The target is a YbaK/aminoacyl-tRNA synthetase-associated domain-containing protein from the Parcubacteria group.

Target sequence: MNVDLAQKEDLVRQIARSAGIEYVIITHKQGGSTTADAENALQESSERILKTLVLIDERAKKSVGIIIRGDKRLSMQKLKKLTGLKKLKFASAEQVEAITGFSLGGVPPVAVIRCDIAIVSTDVLLMDYVIGAGGHPYCGMKFSPNELRKIPKILEVSVSI

Starting minibinder sequence: MELNFPDEEDEKDFLEDARDYVKNHPDMSKEELMQYLRVLADQFDSHLTYEQAEEAVDFFEKQ

Backbone model:
């Protein structure tokens, strides 16, 4: 067992517990770092597989964590209008790890708790269950999307296209 | 190199981030770099093929 992977799984538990979020851990032997890889590893449709995206506006010194469906694309235009942050861009791999504690490709949906602004796209909330990264490439977290409403101050807004 | 990004500004951002990552990780294996670039492209809803990821790594390693 890789100690680093177990530490990431523990971090997911810590963050989820802080908001009272219930989930099931799913482990898989095939890597699931991309939406396509996760589709294959989990045998689930990309509409149920979540992307957790981390953006930063360095001038405003704000981070934004966004949860969208894996079959959707983030609308940067909608996001900028919603937040008023004009200089948003995707955080670098180093910034993602510094902000969330997770590596790009393994960022769980609960990691948005660590961002200054947390957003879940409304089409996510229509699913009966979803699966996000579980902190590393070989682990997923399966849960009812309603659990995301337990995240303090999370915004429920359409930001995907 | 031809990458099929839906948005030209996203492709520019991807290429900038990919270049920085490859240059900052000279000890990382080619396979690991290729996988990272696939993850990075996935953020932009772009699905690099194995061949596209390899071409990109090769390109930036020679820069």
């Amino acid at each position: 067992m890789n100690v680093d992977l177990a530490q990431k799984e523990d971090l997911v538990r810590q963050i989820a517990r802080s908001a009272g979020i219930e989930y099931v851990i799913i482990t898989h032997k095939q890597g699931g770092s991309t939406t396509a890889d996760a589709e294959n590893a989990l045998q689930e449709s990309s509409e149920r597989i979540l992307k957790t995206l981390v953006l930063i506006d360095e001038r405003a010194k704000k981070s934004v964590g966004i949860i969208i469906r894996g079959d959707k694309r983030l609308s940067m235009q909608k996001l900028k209008k919603l937040t008023g942050l004009k200089k948003l861009k995707f955080a670098s791999a180093e910034q993602v790890e510094a902000i969330t504690g997770f590596s790009l490709g393994g960022v769980p949906p609960v990691a948005v708790i660590r961002c200054d602004i947390a957003i879940v796209s409304t089409d996510v909330l229509l699913m009966d269950y979803v699966i996000g990264a579980g902190g590393h490439p070989y682990c997923g977290m399966k849960f009812s999307p309603n659990e995301l409403r337990k995240i303090p101050k999370i915004l429920e807004v359409s930001v995907s296209i | 190199m031809e990458l099929n990004f839906p948005d030209e500004e996203d492709e520019k951002d991807f290429l900038e981030d990919a270049r920085d990552y490859v240059k900052n990780h000279p000890d990382m294996s080619k396979e690991e770099l290729m996988q990272y670039l696939r993850v990075l492209a996935d953020q932009f809803d772009s699905h690099l093929t194995y061949e596209q990821a390899e071409e990109a790594v090769d390109f930036f390693e020679k820069q």

Every structure and binding outcome here comes from a computed prediction, not a measurement.

## Trial 1: positions 38 and 44

The starting binder, our first template, takes two swaps in its second helix: R to M at position 38 and F to I at position 44. R38 forms a salt bridge with target D37, and F44 rests against target F90. Would these swaps make it a poorer binder?

Yes, a poorer one is predicted. M38 loses the bridge and only grazes target T34, while I44 still meets target F90. The binder shifts, gaining contacts through its D45 but losing some through its Y21, Y36 and Q43. The lost charge, the lost ring or both could be responsible.

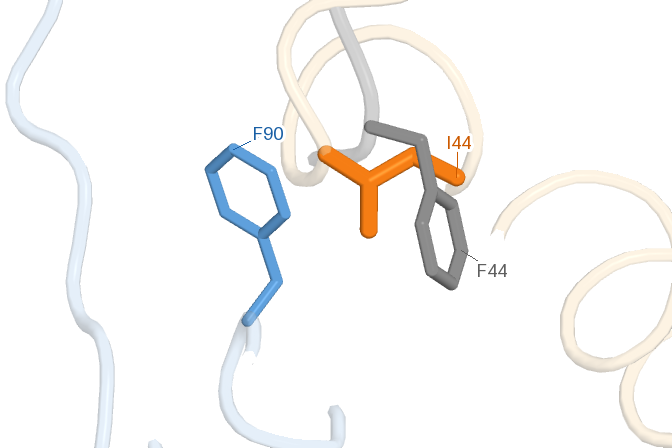
F to I at position 44 beside target F90, with the old binder laid onto the new pose, the old side chain gray, the new one orange and the target blue. Here and below, any dashes link polar atoms that lie close in one sampled model; some don't hold up in repeat predictions, and the text doesn't count them.

## Trial 2: positions 7 and 46

Two loop residues change, D to E at position 7 and S to A at position 46. D7 just brushes target R73, and S46 has no lasting contact. Is predicted binding weaker or stronger?

Stronger, and both swaps enter the template. Neither new residue holds on to the target in this model, although binder R38 now leans on target T34. The contacts do not reveal which swap helps, or why.

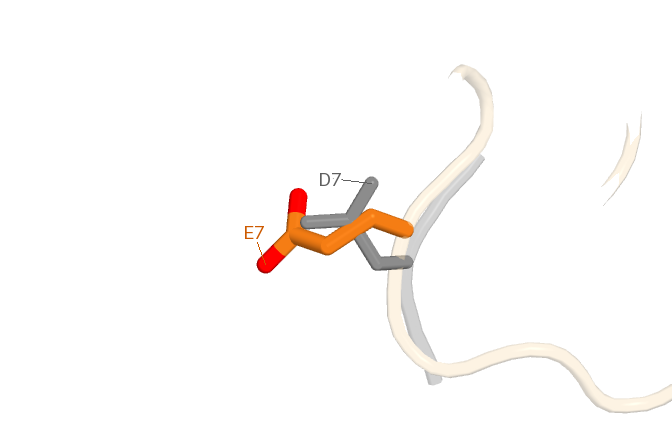
D to E at position 7, with no target residue near enough to draw.

## Trial 3: position 6

The swap is P to E at position 6, where the loop proline lies against target R73. In what direction, if any, does binding move?

It is predicted to stay put, so the template keeps P6. E6 also lies against target R73, but forms no salt bridge despite the opposite charges.

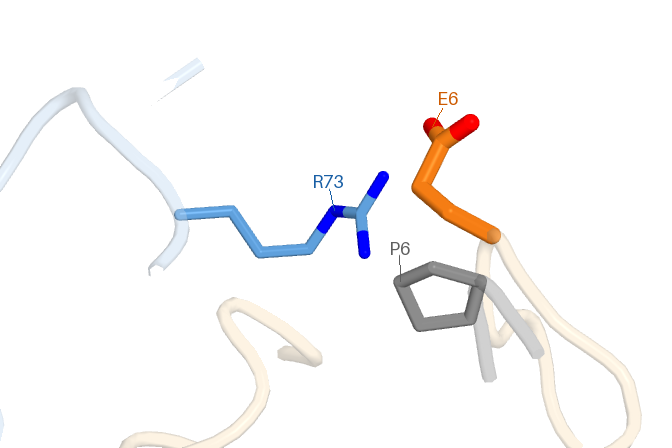
P to E at position 6 beside target R73.

## Trial 4: position 17

In the first helix comes D to M at position 17. The aspartate only skims target F90. Would this variant improve on the template?

Yes, an improvement is predicted, and M17 is carried forward. It settles against target F90, probably because a flexible, nonpolar side chain suits an aromatic ring better than a short, charged one that prefers water.

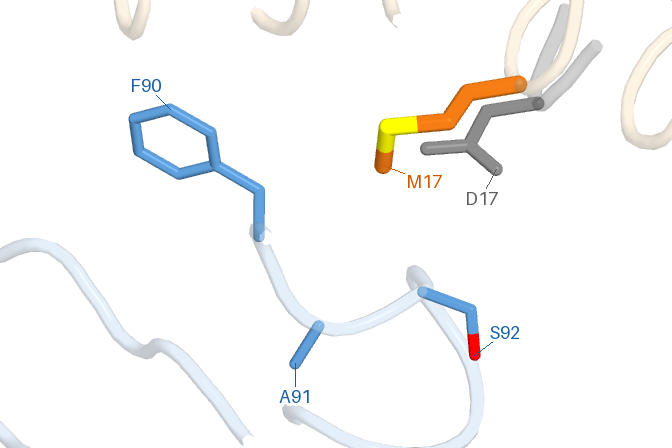
D to M at position 17 with target F90, A91 and S92.

## Trial 5: positions 35 and 45

This trial combines Q to L at position 35 with D to A at position 45. Q35, in the second helix, hydrogen-bonds to target D37. D45, in a loop, forms a salt bridge with target K51 and touches target R73. Which way is affinity predicted to shift?

Downward. L35 only brushes target S33 and D37, and A45 keeps target R73 but loses K51. Binder R38 and D42 also lose their packing against target T34 and T35, respectively. Either of the broken polar links could explain the drop.

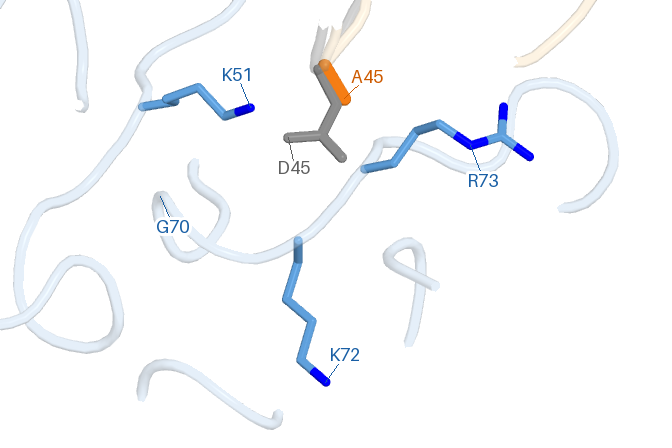
D to A at position 45 with target K51, G70, K72 and R73.

## Trial 6: position 35

Now Q to L at position 35 comes alone, replacing the hydrogen-bond partner of target D37. Does this variant bind less or more avidly than the template?

About equally, by prediction, and Q35 stays. L35 makes only glancing contact with target S33 and D37, so the hydrogen bond seems dispensable. That points to alanine at position 45 as the likely cause of the previous drop.

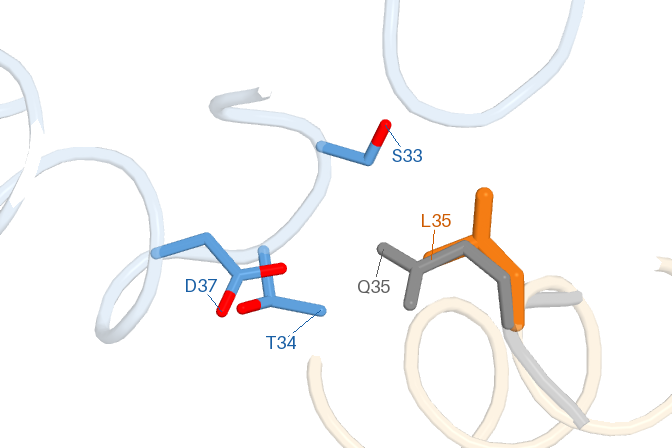
Q to L at position 35 with target S33, T34 and D37.

## Trial 7: positions 35 and 45

Suppose Q to L at position 35 comes with D to Q at position 45. The old residues bond to target D37 and K51, respectively, and D45 also meets target R73. Would the binder be poorer?

No, it is modelled as about equally good, and the template stands. L35 again skims the target. Q45 hydrogen-bonds to target K51 and the backbone of target G70, and rests against target K72 and R73. Neutral hydrogen bonds can apparently stand in for the salt bridge, an option the alanine side chain lacks.

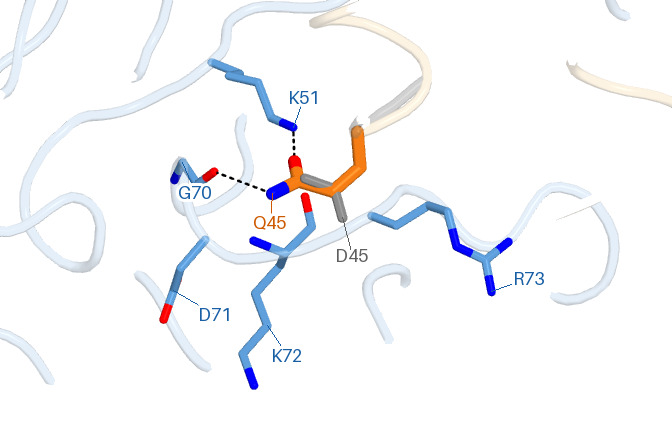
D to Q at position 45 with target K51 and G70 through R73.

## Trial 8: positions 6 and 61

Here P to E at position 6 joins E to K at position 61. P6 touches target R73, while E61, in the third helix, has no stable target contact. Is binding weaker or stronger?

Neither, the prediction says, and the template is unchanged. E6 stays against target R73 and K61 finds no partner, which may be why reversing its charge matters little.

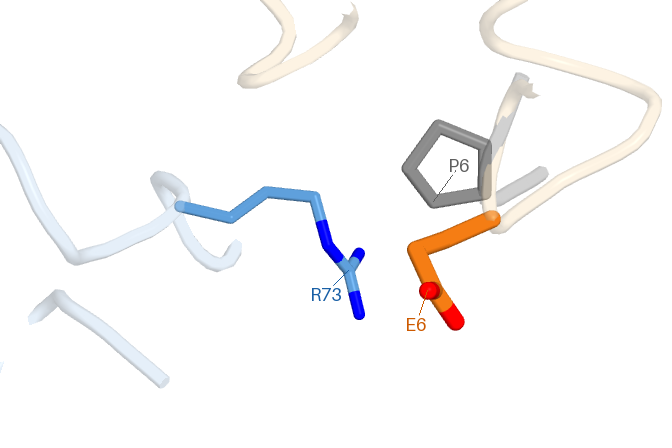
P to E at position 6 next to target R73.

## Trial 9: positions 34 and 44

The second helix takes M to I at position 34 and F to Y at position 44. M34 has no regular target partner, and F44 sits against target F90. Where, if anywhere, does binding move?

Computed binding stays level, and neither swap is kept. I34 remains unengaged, while Y44 preserves the contact with target F90, plausibly because tyrosine retains the aromatic ring.

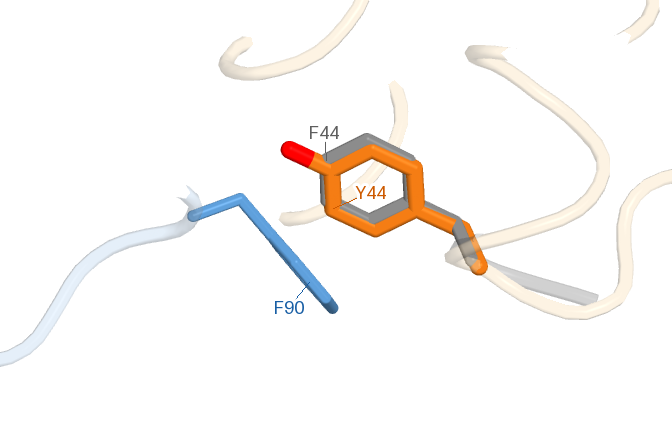
F to Y at position 44 beside target F90.

## Trial 10: position 34

This trial isolates M to I at position 34, where methionine makes no persistent target contact. Would it improve on the template?

No, it is a lateral change in the prediction, and M34 stays. I34 does not engage the target either. This suggests that the previous trial hid no trade-off between its swaps.

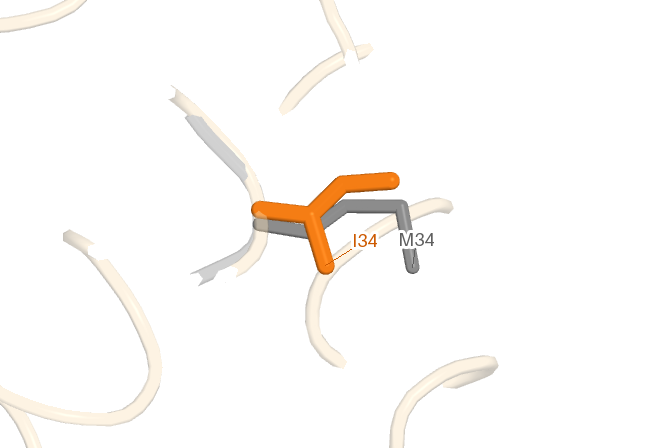
M to I at position 34, with no target residue close enough to show.

## Trial 11: positions 42 and 44

The swaps are D to S at position 42 and F to W at position 44. D42, in the second helix, nestles against target T34 and T35, hydrogen-bonds to the side chain and backbone of T35, and bonds to target K51 through its own backbone. F44 meets target F90. Which way should affinity shift?

Sharply downward, by prediction. S42 keeps only the contact with target T34, which binder R38 no longer touches. W44 still reaches target F90. Losing the hydrogen bonds of D42 is a likely cause, though the bulkier tryptophan may contribute.

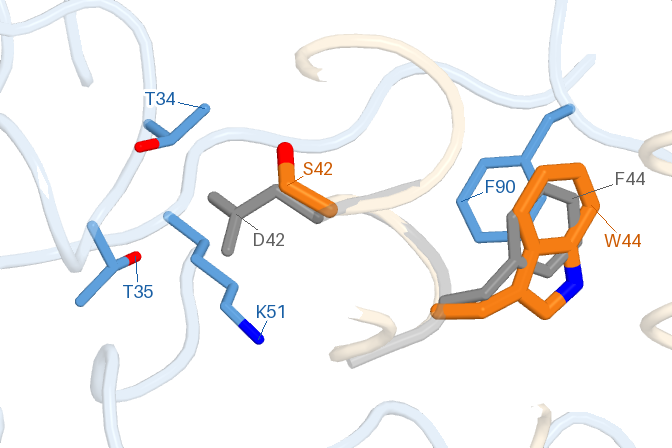
D to S at position 42 and F to W at position 44 with target T34, T35, K51 and F90.

## Trial 12: position 6

P to E at position 6 is tried alone on the template that now carries M17. The proline adjoins target R73. Does the variant bind less or more avidly?

About as avidly, in the model, and P6 remains. Glutamate makes the same contact, and its charge seems to add nothing here.

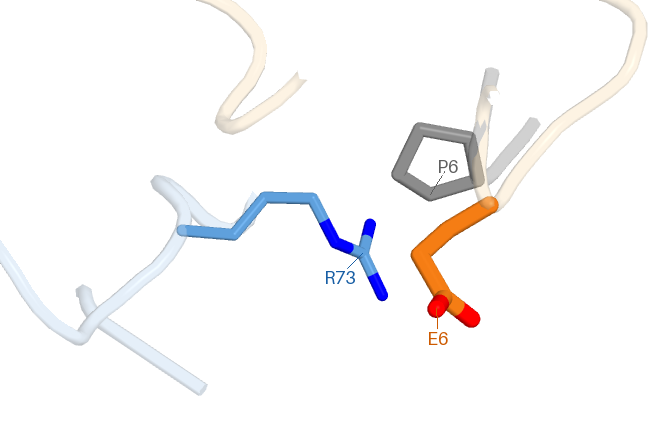
P to E at position 6 with target R73.

## Trial 13: positions 7 and 45

Suppose the binder has E to F at position 7 and D to E at position 45. In the current template, E7 forms a salt bridge with target R73, while D45 pairs with target K51 and touches R73. Would it become a poorer binder?

Yes, a far poorer one is predicted. F7 has no lasting target contact, and binder P6 also parts from target R73. E45 keeps the aspartate's contacts. A loosened hold on R73 may matter, but this trial cannot separate the swaps.

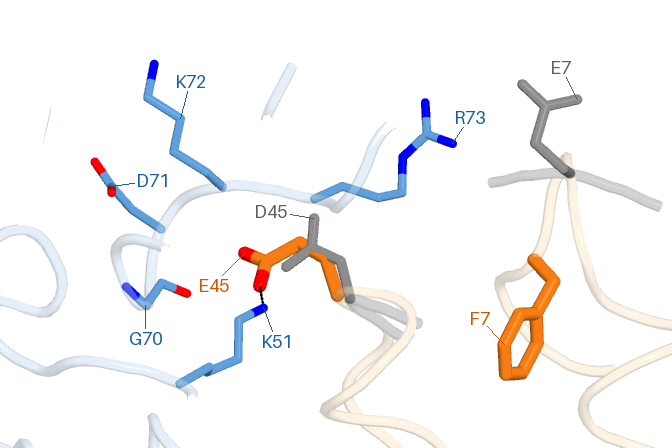
D to E at position 45 and E to F at position 7 with target K51 and G70 through R73.

## Trial 14: positions 21 and 44

Next are Y to H at position 21 and F to P at position 44. Y21, in the first helix, leans on target A93, and F44 on target F90. Is binding weaker or stronger?

Far weaker, by prediction. The binder cannot be placed reliably, so its new contacts are unknown. Proline lacks a backbone amide hydrogen and may disturb the second helix, while the smaller histidine may cover target A93 less well.

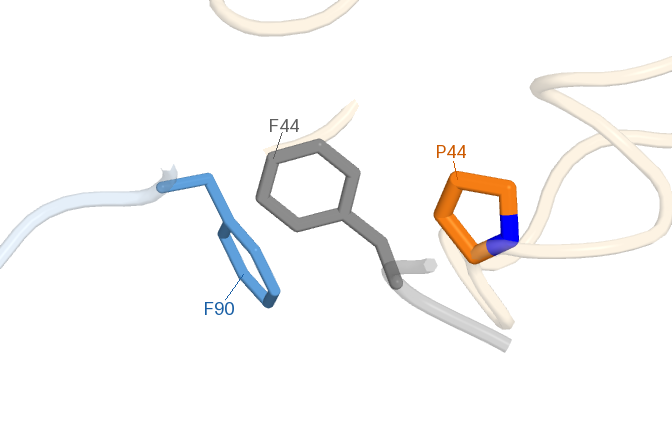
F to P at position 44 near target F90, with the variant laid onto the template's pose.

## Trial 15: positions 42 and 43

Two neighbors change, D to L at position 42 and Q to F at position 43. D42 hydrogen-bonds with target T35 and K51, and Q43 fits against target L53 and F90. Would this variant improve on the template?

No, it is a large predicted setback, with no trustworthy bound structure. Leucine cannot reproduce the aspartate's side-chain hydrogen bonds, and phenylalanine may crowd its site, but neither explanation is tested alone.

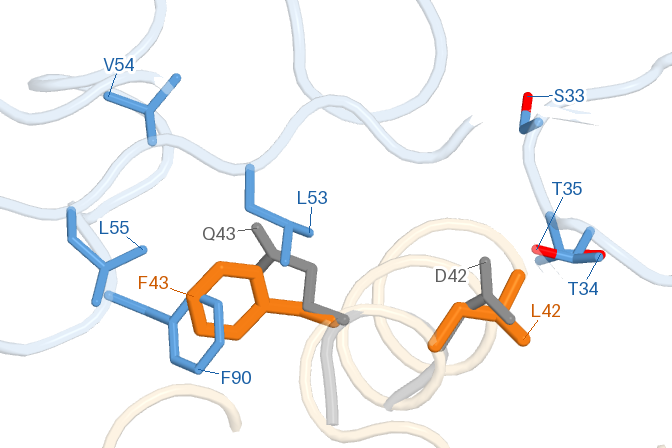
D to L at position 42 and Q to F at position 43, laid onto the template's pose, near target T34, T35, L53 and F90.

## Trial 16: position 44

The single swap is F to L at position 44, whose ring lies against target F90. Which way is affinity expected to go?

Downward. L44 still touches target F90, while binder Q35 loses its hydrogen bond to target D37. Since tyrosine is tolerated, a flat six-membered ring probably fits here better than a branched aliphatic group.

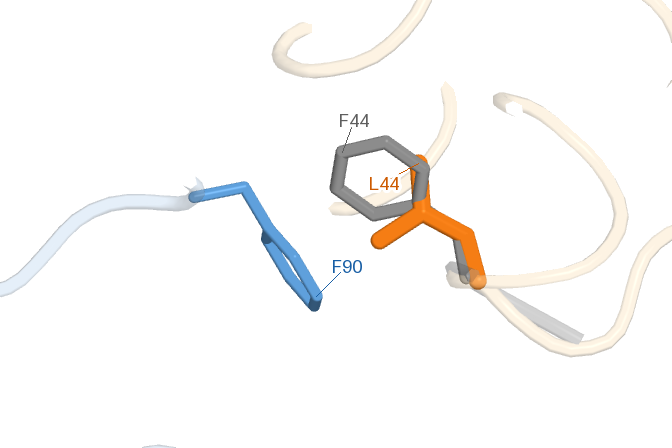
F to L at position 44 beside target F90.

## Trial 17: positions 6 and 11

This trial pairs P to E at position 6 with E to R at position 11. P6 contacts target R73, and E11, in the first helix, has no settled target partner. Which way does predicted affinity shift?

Neither way, so the template holds. E6 keeps the contact with target R73, and R11 gains none. Position 11 probably lies too far outside the interface for its charge to count.

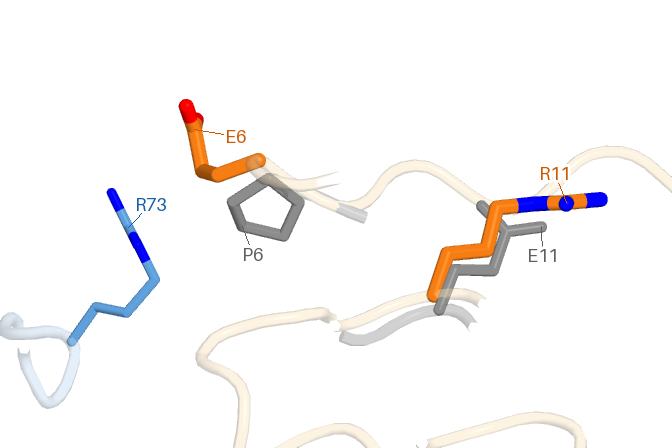
P to E at position 6 and E to R at position 11 with target R73.

## Trial 18: position 43

The swap is Q to I at position 43, where glutamine lies along target L53 and F90. Does the variant bind less or more avidly?

Much less avidly, according to the prediction. I43 touches the same residues, and binder Q35 loses its bond to target D37, which seemed dispensable earlier. These contacts do not explain so large a drop. Isoleucine branches close to the backbone and may fit poorly where slender glutamine lies comfortably.

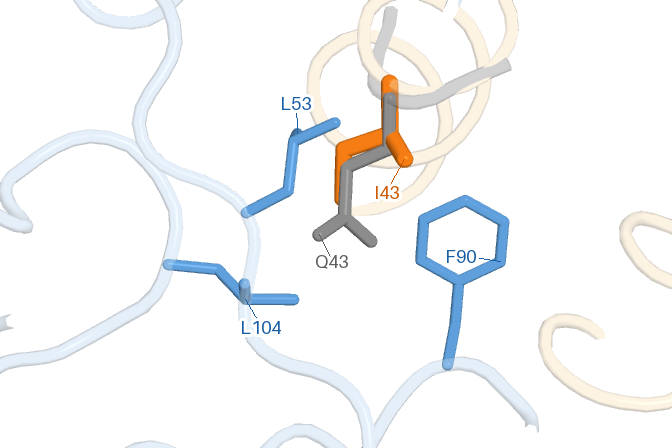
Q to I at position 43 with target L53, F90 and L104.

## Trial 19: position 45

Suppose D to E at position 45 is the only swap. The aspartate forms a salt bridge with target K51 and rests on target R73. Would the binder be poorer?

Yes, it is predicted to be poorer, although E45 keeps both contacts. Length alone is no explanation, since the equally long glutamine is tolerated; perhaps a charged group needs more exact placement. The drop is smaller than in trial 13, suggesting that replacing E7 adds its own cost there.

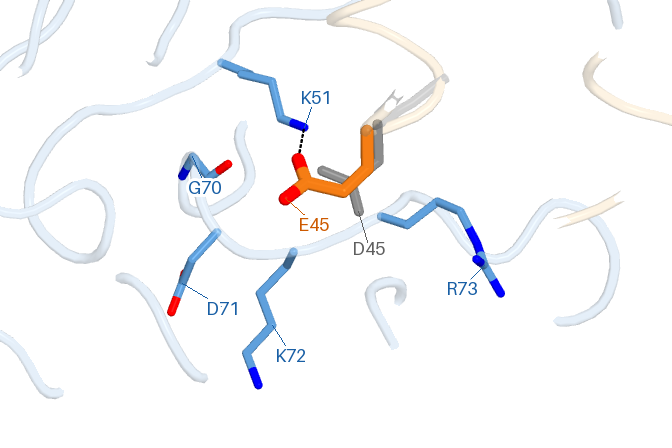
D to E at position 45 with target K51 and G70 through R73.

## Which design comes out best?

The best is the template from trial 4, carrying D to E at position 7, D to M at position 17 and S to A at position 46. It is predicted to bind far better than the start, with a confidently modelled interface.

Final sequence: MELNFPEEEDEKDFLEMARDYVKNHPDMSKEELMQYLRVLADQFDAHLTYEQAEEAVDFFEKQ

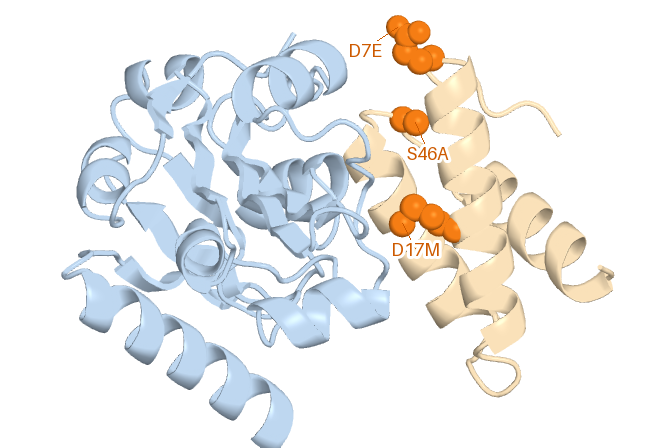
The whole final complex, with the target pale blue, the binder pale orange and side chains that differ from the start as orange spheres.

## What does this target want from a binder?

The predictions favor covering target F90 with a nonpolar methionine at binder position 17, a slender glutamine at 43, and phenylalanine or tyrosine at 44. Binder Y21, Y36 and V39 extend the packing across target A93 and L104, though none is tested alone.

On the polar side, they favor keeping aspartate at 42 for its hydrogen bonds to target T35, aspartate or glutamine at 45 for target K51, and glutamate at 7 near target R73. Binder R38 pairs with target D37, though its separate worth is unknown. Binder positions 6, 11, 34, 35 and 61 tolerate the swaps tried without gaining from them.

The predictions disfavor isoleucine at 43, leucine at 44, and glutamate or probably alanine at 45. Serine or leucine at 42, and isoleucine, tryptophan or proline at 44, are suspect too, though each appears only alongside another swap. At positions 43 to 45, side-chain shape seems to matter even when the contacts look unchanged.